Biochemist: The target is a cytochrome c domain-containing protein from Alphaproteobacteria, possibly just one domain of it: MADTHPTLEAADIELGEYLSSGCTSCHLISGEQSNIPSIVGWELEGFIYVLEAYRSGELENEVMQNIALSLDDEEILSLAAYFFTVGRDQETE

The starting binder is an antibody Fv: VH: DVHLQESGPGLVKPSQSLSLTCYVTGYSITRFYSLTWIRQFPGNKLEWMGYIEYNGNTFYNPSLKNRISITRDTSKNQFFLKLNSVTAEDTASYYCAAPPRGSPFHGLYWGQGTTLTVSS VL: QIVLTQSPAIMSASPGEKVTLTCSASSTVLPYFVYWYQQKPGSSPKLWIYSASKLASGVPARFSGSGSGTSYSLTISSLEAEDGASYFCHQSLFQDTTFGGGTKLEIK

Where do they meet?

Structural biologist: The heavy chain sits over a target loop that includes Ser38, Trp42 and Glu43. The light chain covers the adjoining helix, with target Glu45, Gly46, Tyr49 and Val50. Numbering runs sequentially along each chain, not by an antibody scheme. All structures and changes in binding here are computed, and none is measured.

Biochemist: What happens with light Ala52Thr + light Lys54Arg?

Structural biologist: Computed binding goes up, and this becomes the working design. Light position 52 has no steady target contact with either side chain. Light Lys54 has none either, but arginine there forms a salt bridge with target Glu45. Its long, positively charged side chain plausibly accounts for the gain, though the two substitutions arrive together.

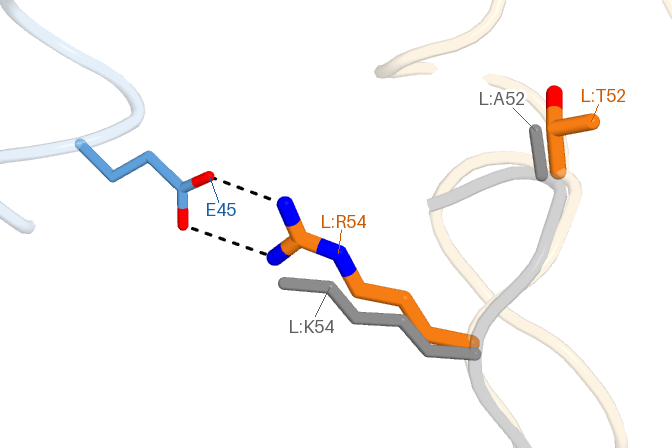
Light Lys54Arg + light Ala52Thr near target Glu45, with old side chains gray, new ones orange and target residues blue. Here and below, any dashes link polar atoms that lie close in one sampled model; only those that persist from model to model count as bonds in the text.

Biochemist: And heavy Tyr54Asn + light Arg54Lys?

Structural biologist: Computed binding holds about level, so the working design stays. Heavy Tyr54 rests against target Ser38 and Val40, whereas asparagine hydrogen-bonds to Ser38 and the Val40 backbone. Light Lys54 only grazes target Glu45, losing the salt bridge. The new hydrogen bonds may offset that loss.

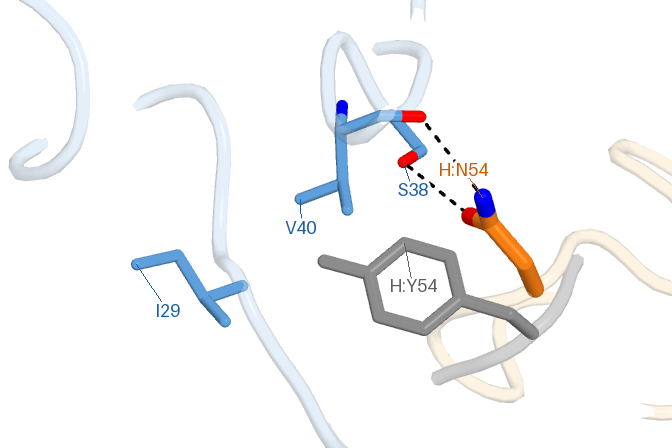
Heavy Tyr54Asn beside target Ile29, Ser38 and Val40.

Biochemist: What about heavy Gly102Leu + light Tyr32Arg?

Structural biologist: Computed binding goes down sharply. Light Tyr32 lies across target Glu45, Gly46 and Tyr49 and hydrogen-bonds to the Gly46 backbone, while heavy Gly102 just brushes target Gly41. The variant cannot be placed reliably, so its contacts are unknown. A glycine leaves a helix surface open for a flat ring, and arginine may cover it poorly.

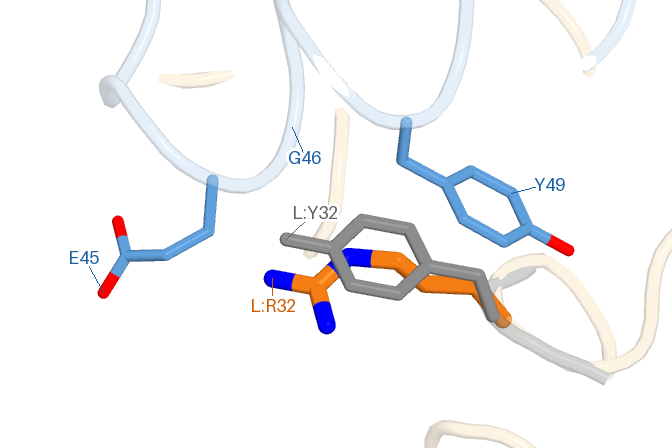
Light Tyr32Arg with target Glu45, Gly46 and Tyr49.

Biochemist: How does heavy Gly56Ala + light Tyr32Asp fare?

Structural biologist: Computed binding again goes far down, with no dependable pose. Heavy Gly56 only skims target Gly31 and Gln33. Aspartate at light 32 would remove the ring and put a negative charge near target Glu45, a likely liability, though the alanine could contribute.

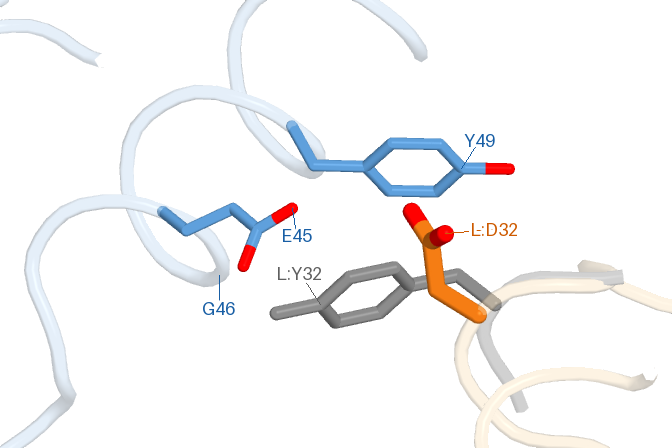
Light Tyr32Asp laid onto the earlier design's pose, with target Glu45, Gly46 and Tyr49.

Biochemist: What comes of heavy Glu53Arg + light Leu30Phe?

Structural biologist: That sends computed binding steeply down. Heavy Glu53 normally touches target Ser38 and hydrogen-bonds to its backbone, and light Leu30 nestles among target Tyr49, Glu58 and Leu59. Reversing the charge at a backbone contact could be disruptive, but the variant's placement is too uncertain to show the cause.

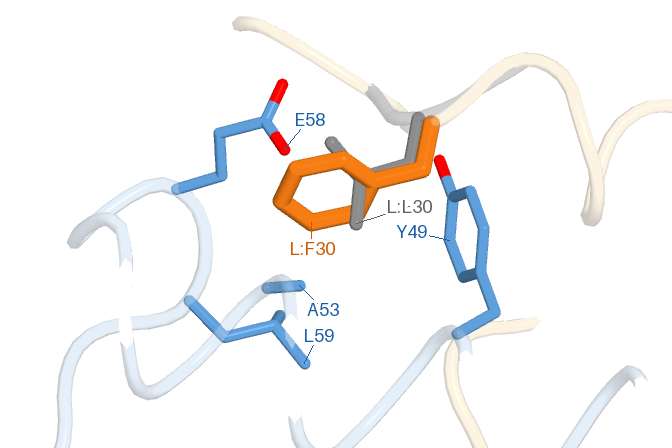
Light Leu30Phe laid onto the earlier design's pose, with target Tyr49, Ala53, Glu58 and Leu59.

Biochemist: And heavy Thr58Ser + heavy Phe105Leu?

Structural biologist: Computed binding goes down. Heavy Thr58 hydrogen-bonds to target Gln33 through both backbone and side chain, while serine keeps no steady contact. Leucine at heavy 105 still meets target Trp42 and Gly46 but lacks the phenylalanine's reach to Val50. Either loss could matter.

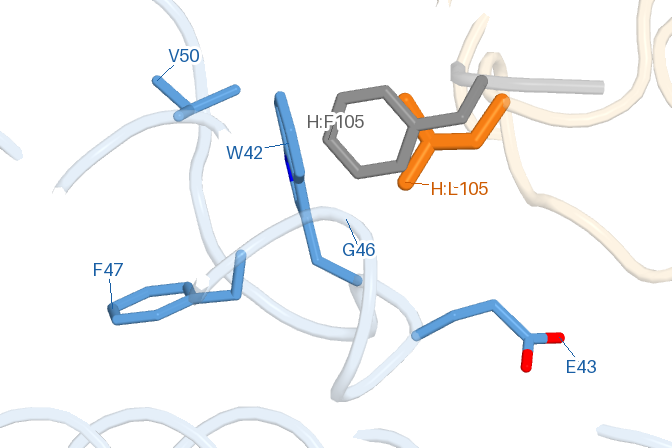
Heavy Phe105Leu among target Trp42, Glu43, Gly46, Phe47 and Val50.

Biochemist: What does heavy Arg101Ile + light Asp96Thr do?

Structural biologist: It takes computed binding up, and both substitutions join the working design. Their own contacts explain little: heavy Arg101 grazes target Arg88 and Glu91, isoleucine grazes only Glu91, and light 96 has no steady contact either way. Elsewhere, the heavy Phe105 backbone and light Tyr32 gain hydrogen bonds to target Glu43, and that phenylalanine trades packing against target Gly46 for Glu43. The benefit may come indirectly, from how the loops settle.

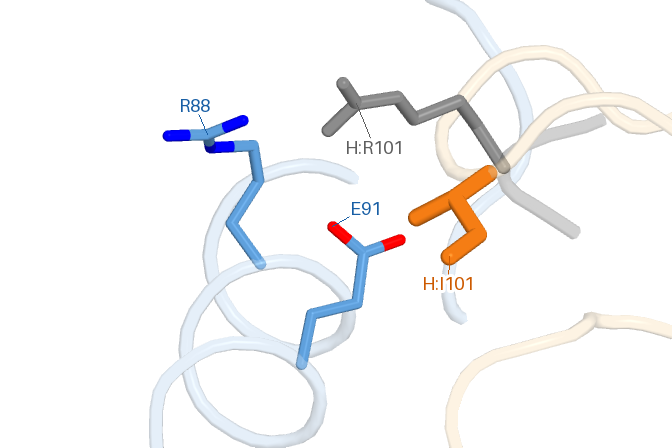
Heavy Arg101Ile near target Arg88 and Glu91.

Biochemist: How about heavy Ile101Arg + light Arg54Lys?

Structural biologist: Computed binding goes down a long way. This time light Lys54 preserves the salt bridge to target Glu45. Heavy Arg101 brushes target Glu43 instead of Glu91, and the hydrogen bonds to Glu43 from heavy Phe105 and light Tyr32 disappear. That supports a role for those bonds, without separating the two substitutions.

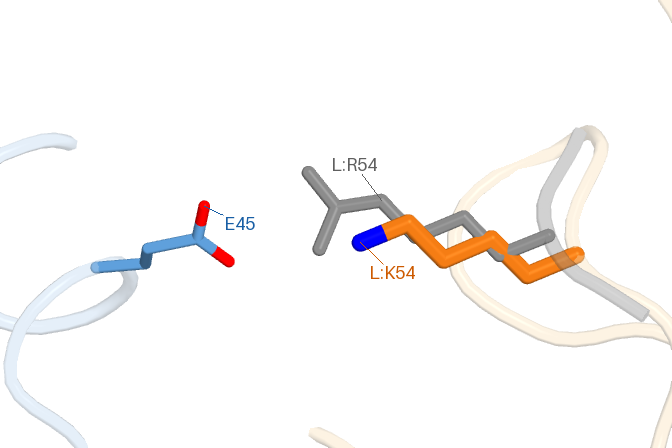
Light Arg54Lys beside target Glu45.

Biochemist: What happens with heavy Gly102Arg + light Tyr32Gly?

Structural biologist: The pair drives computed binding far down. Glycine at light 32 makes a backbone hydrogen bond to target Tyr49, but gives up the ring's packing along the helix and its bonds to Glu43 and Gly46. Heavy Arg102 merely skims target Glu43, and heavy Asn55 loses its bonds to the backbone of target Ile29 and Ser30. Contacts gained elsewhere apparently do not compensate.

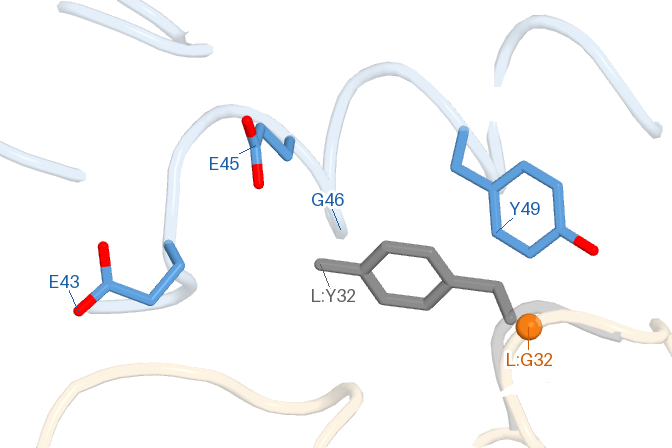
Light Tyr32Gly with target Glu43, Glu45, Gly46 and Tyr49.

Biochemist: And light Leu30Ala + light Leu93Val?

Structural biologist: Here computed binding goes down. Alanine at light 30 keeps target Tyr49 but no longer reaches Glu58 or Leu59. Light Leu93 also leans on target Leu59, which valine hardly touches. Both shorter side chains withdraw from the same patch, probably leaving less nonpolar surface buried.

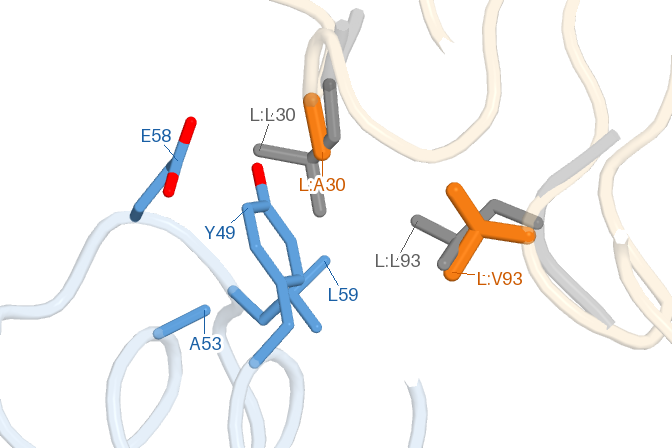
Light Leu30Ala + light Leu93Val with target Tyr49, Ala53, Glu58 and Leu59.

Biochemist: What about heavy Arg31Val + heavy Asn55Gln?

Structural biologist: Computed binding goes down markedly. Valine at heavy 31 still contacts target Glu91. Heavy Asn55 fits against target Ser30 and Gly31 and bonds to the Ile29 and Ser30 backbone, whereas glutamine, one carbon longer, bonds to Ser38. Heavy Glu53 loses its hold on target Ser38, and heavy Tyr33 its bond to target Trp42, suggesting that the longer amide upsets its neighbors.

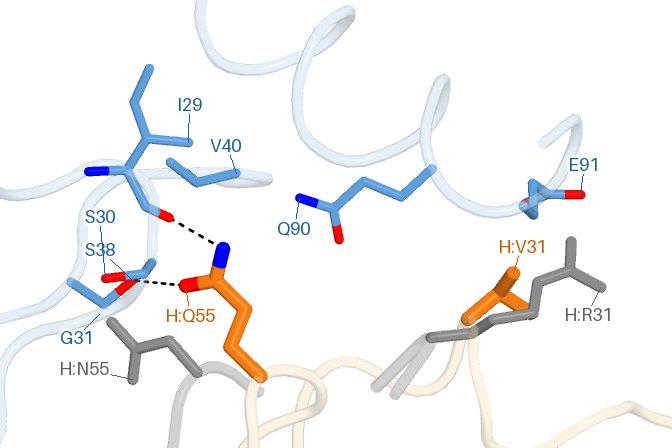
Heavy Asn55Gln + heavy Arg31Val with target Ile29, Ser30, Gly31, Ser38 and Glu91.

Biochemist: How does heavy Phe59Thr + light Tyr32Trp fare?

Structural biologist: Computed binding goes down heavily, and no trustworthy pose emerges. Threonine removes the heavy Phe59 ring that lies against target Asn35 and Ile36. Tryptophan keeps light 32 aromatic, but it is bulkier and lacks tyrosine's hydroxyl, so it may not reproduce the bonds to target Glu43 and Gly46.

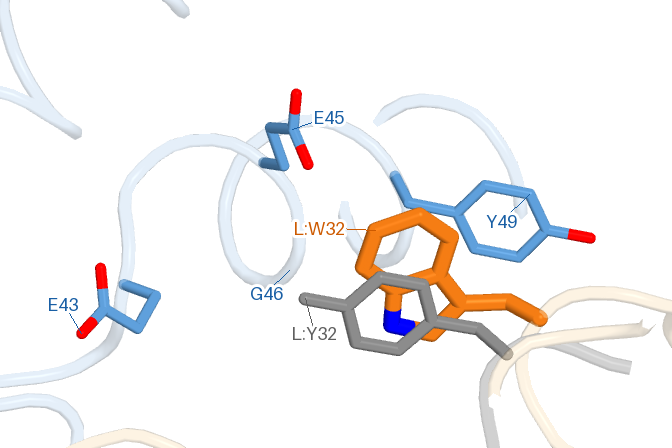
Light Tyr32Trp with target Glu43, Glu45, Gly46 and Tyr49.

Biochemist: And heavy Phe59Leu + heavy Gly102Pro?

Structural biologist: Computed binding goes down by a wide margin. Leucine at heavy 59 loses target Asn35 and Ile36. Heavy Gly102 lightly touches target Gly41, Glu43 and Phe84, while proline skims Arg88 and Glu91 instead, perhaps because its constrained backbone redirects the loop. The bonds from heavy Tyr33 to target Trp42 and heavy Glu53 to target Ser38 also vanish.

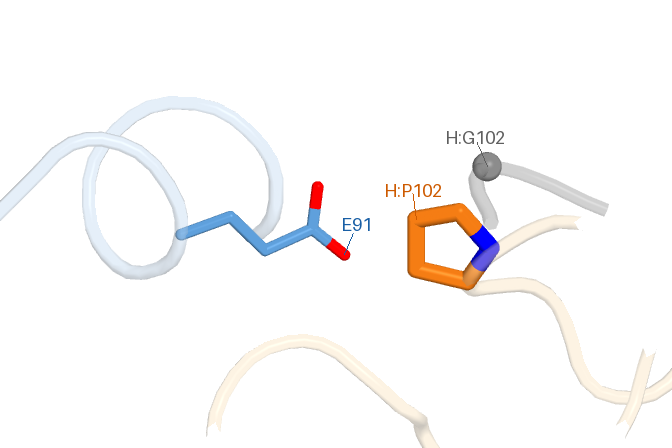
Heavy Gly102Pro near target Glu91, with the old binder laid onto the new pose.

Biochemist: What comes of heavy Ser103Gly + light Phe33Tyr?

Structural biologist: Computed binding goes sharply down, and the binder shifts on the target. Light Phe33 contacts target Tyr49 and Val50, but tyrosine keeps only Val50. Heavy 103 swaps a faint contact with target Glu43 for one with Arg88, and heavy Tyr33 and Glu53 lose packing against target Ser38. The added hydroxyl or a looser loop could cause the shift.

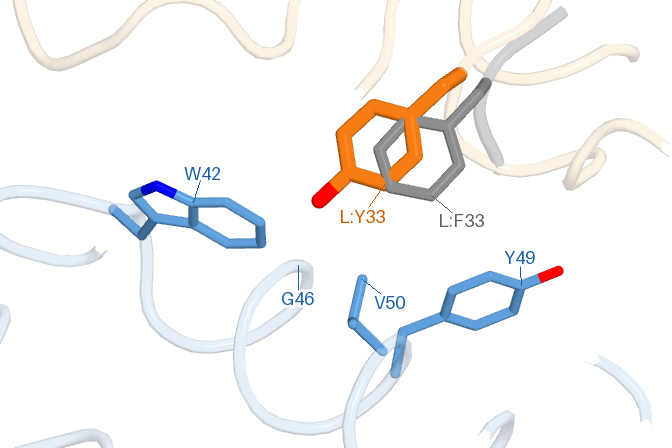
Light Phe33Tyr with target Trp42, Gly46, Tyr49 and Val50.

Biochemist: What does light Leu30Phe + light Phe33Trp do?

Structural biologist: It takes computed binding far down. Local contacts do not explain this, since both positions keep their partners and the tryptophan adds target Gly46. Farther off, heavy Tyr54, Asn55 and Pro104 lose packing against target Val40, Gly31 and Trp42, respectively, although other contacts form. The larger rings may disturb how the heavy chain sits.

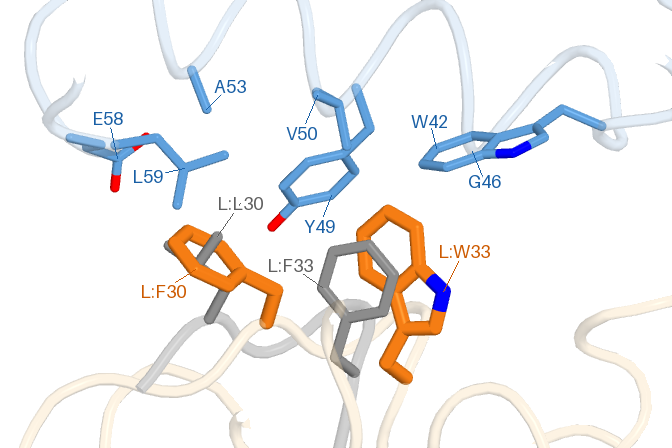
Light Leu30Phe + light Phe33Trp with target Gly46, Tyr49, Val50, Glu58 and Leu59.

Biochemist: And heavy Tyr54Trp + heavy Thr58His?

Structural biologist: Computed binding goes up, and the working design takes both. Tryptophan at heavy 54 keeps the hydrogen bond to target Ser38 and the contact with Val40, exchanging packing against Ser38 and Gln90 for nonpolar Ile29. Histidine at heavy 58 retains the bonds to target Gln33 and also rests against it, while heavy Asn57 gains packing against target Ser34. Either ring may improve the fit.

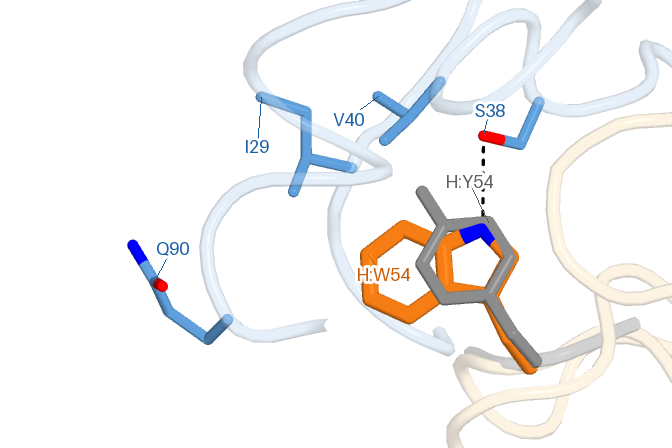
Heavy Tyr54Trp with target Ile29, Ser38, Val40 and Gln90.

Biochemist: Which design comes out best overall?

Structural biologist: That one, with computed binding far above the start. It carries heavy Tyr54Trp + Thr58His + Arg101Ile and light Ala52Thr + Lys54Arg + Asp96Thr, and its interface is confidently predicted: VH: DVHLQESGPGLVKPSQSLSLTCYVTGYSITRFYSLTWIRQFPGNKLEWMGYIEWNGNHFYNPSLKNRISITRDTSKNQFFLKLNSVTAEDTASYYCAAPPIGSPFHGLYWGQGTTLTVSS VL: QIVLTQSPAIMSASPGEKVTLTCSASSTVLPYFVYWYQQKPGSSPKLWIYSTSRLASGVPARFSGSGSGTSYSLTISSLEAEDGASYFCHQSLFQTTTFGGGTKLEIK

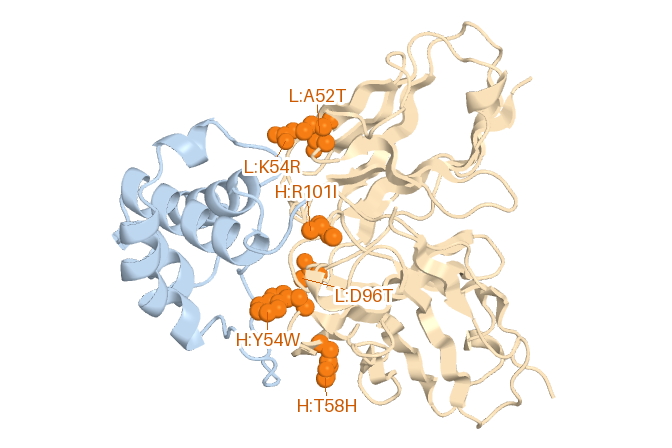
The whole final complex, with the target pale blue, the binder pale orange and side chains that differ from the start as orange spheres.

Biochemist: So what does this target want from a binder?

Structural biologist: The substitutions come in pairs, so preferences at single positions are inferences. Along the target helix and nearby Leu59, the predictions favor closely sized side chains: tyrosine at light 32, phenylalanine at light 33 and leucines at light 30 and 93. Arginine at light 54 supplies a positive charge for target Glu45.

At the center, they favor aromatic heavy Tyr33, heavy Phe105 and light Phe94 around target Trp42. Hydrogen bonds to target Glu43 accompany a heavy loop with Ile101, Gly102 and Ser103. Along target Ile29 to Val40, they favor rings at heavy 54, 58 and 59, with heavy Glu53 and Asn55 bonding to the target backbone.

They argue against replacing light Tyr32 or heavy Gly102, enlarging light 30 or 33, shortening the nonpolar side chains that make contact, reversing the charge at heavy 53 or lengthening heavy Asn55. An added contact seems to help predicted binding only when the rest of the interface stays seated.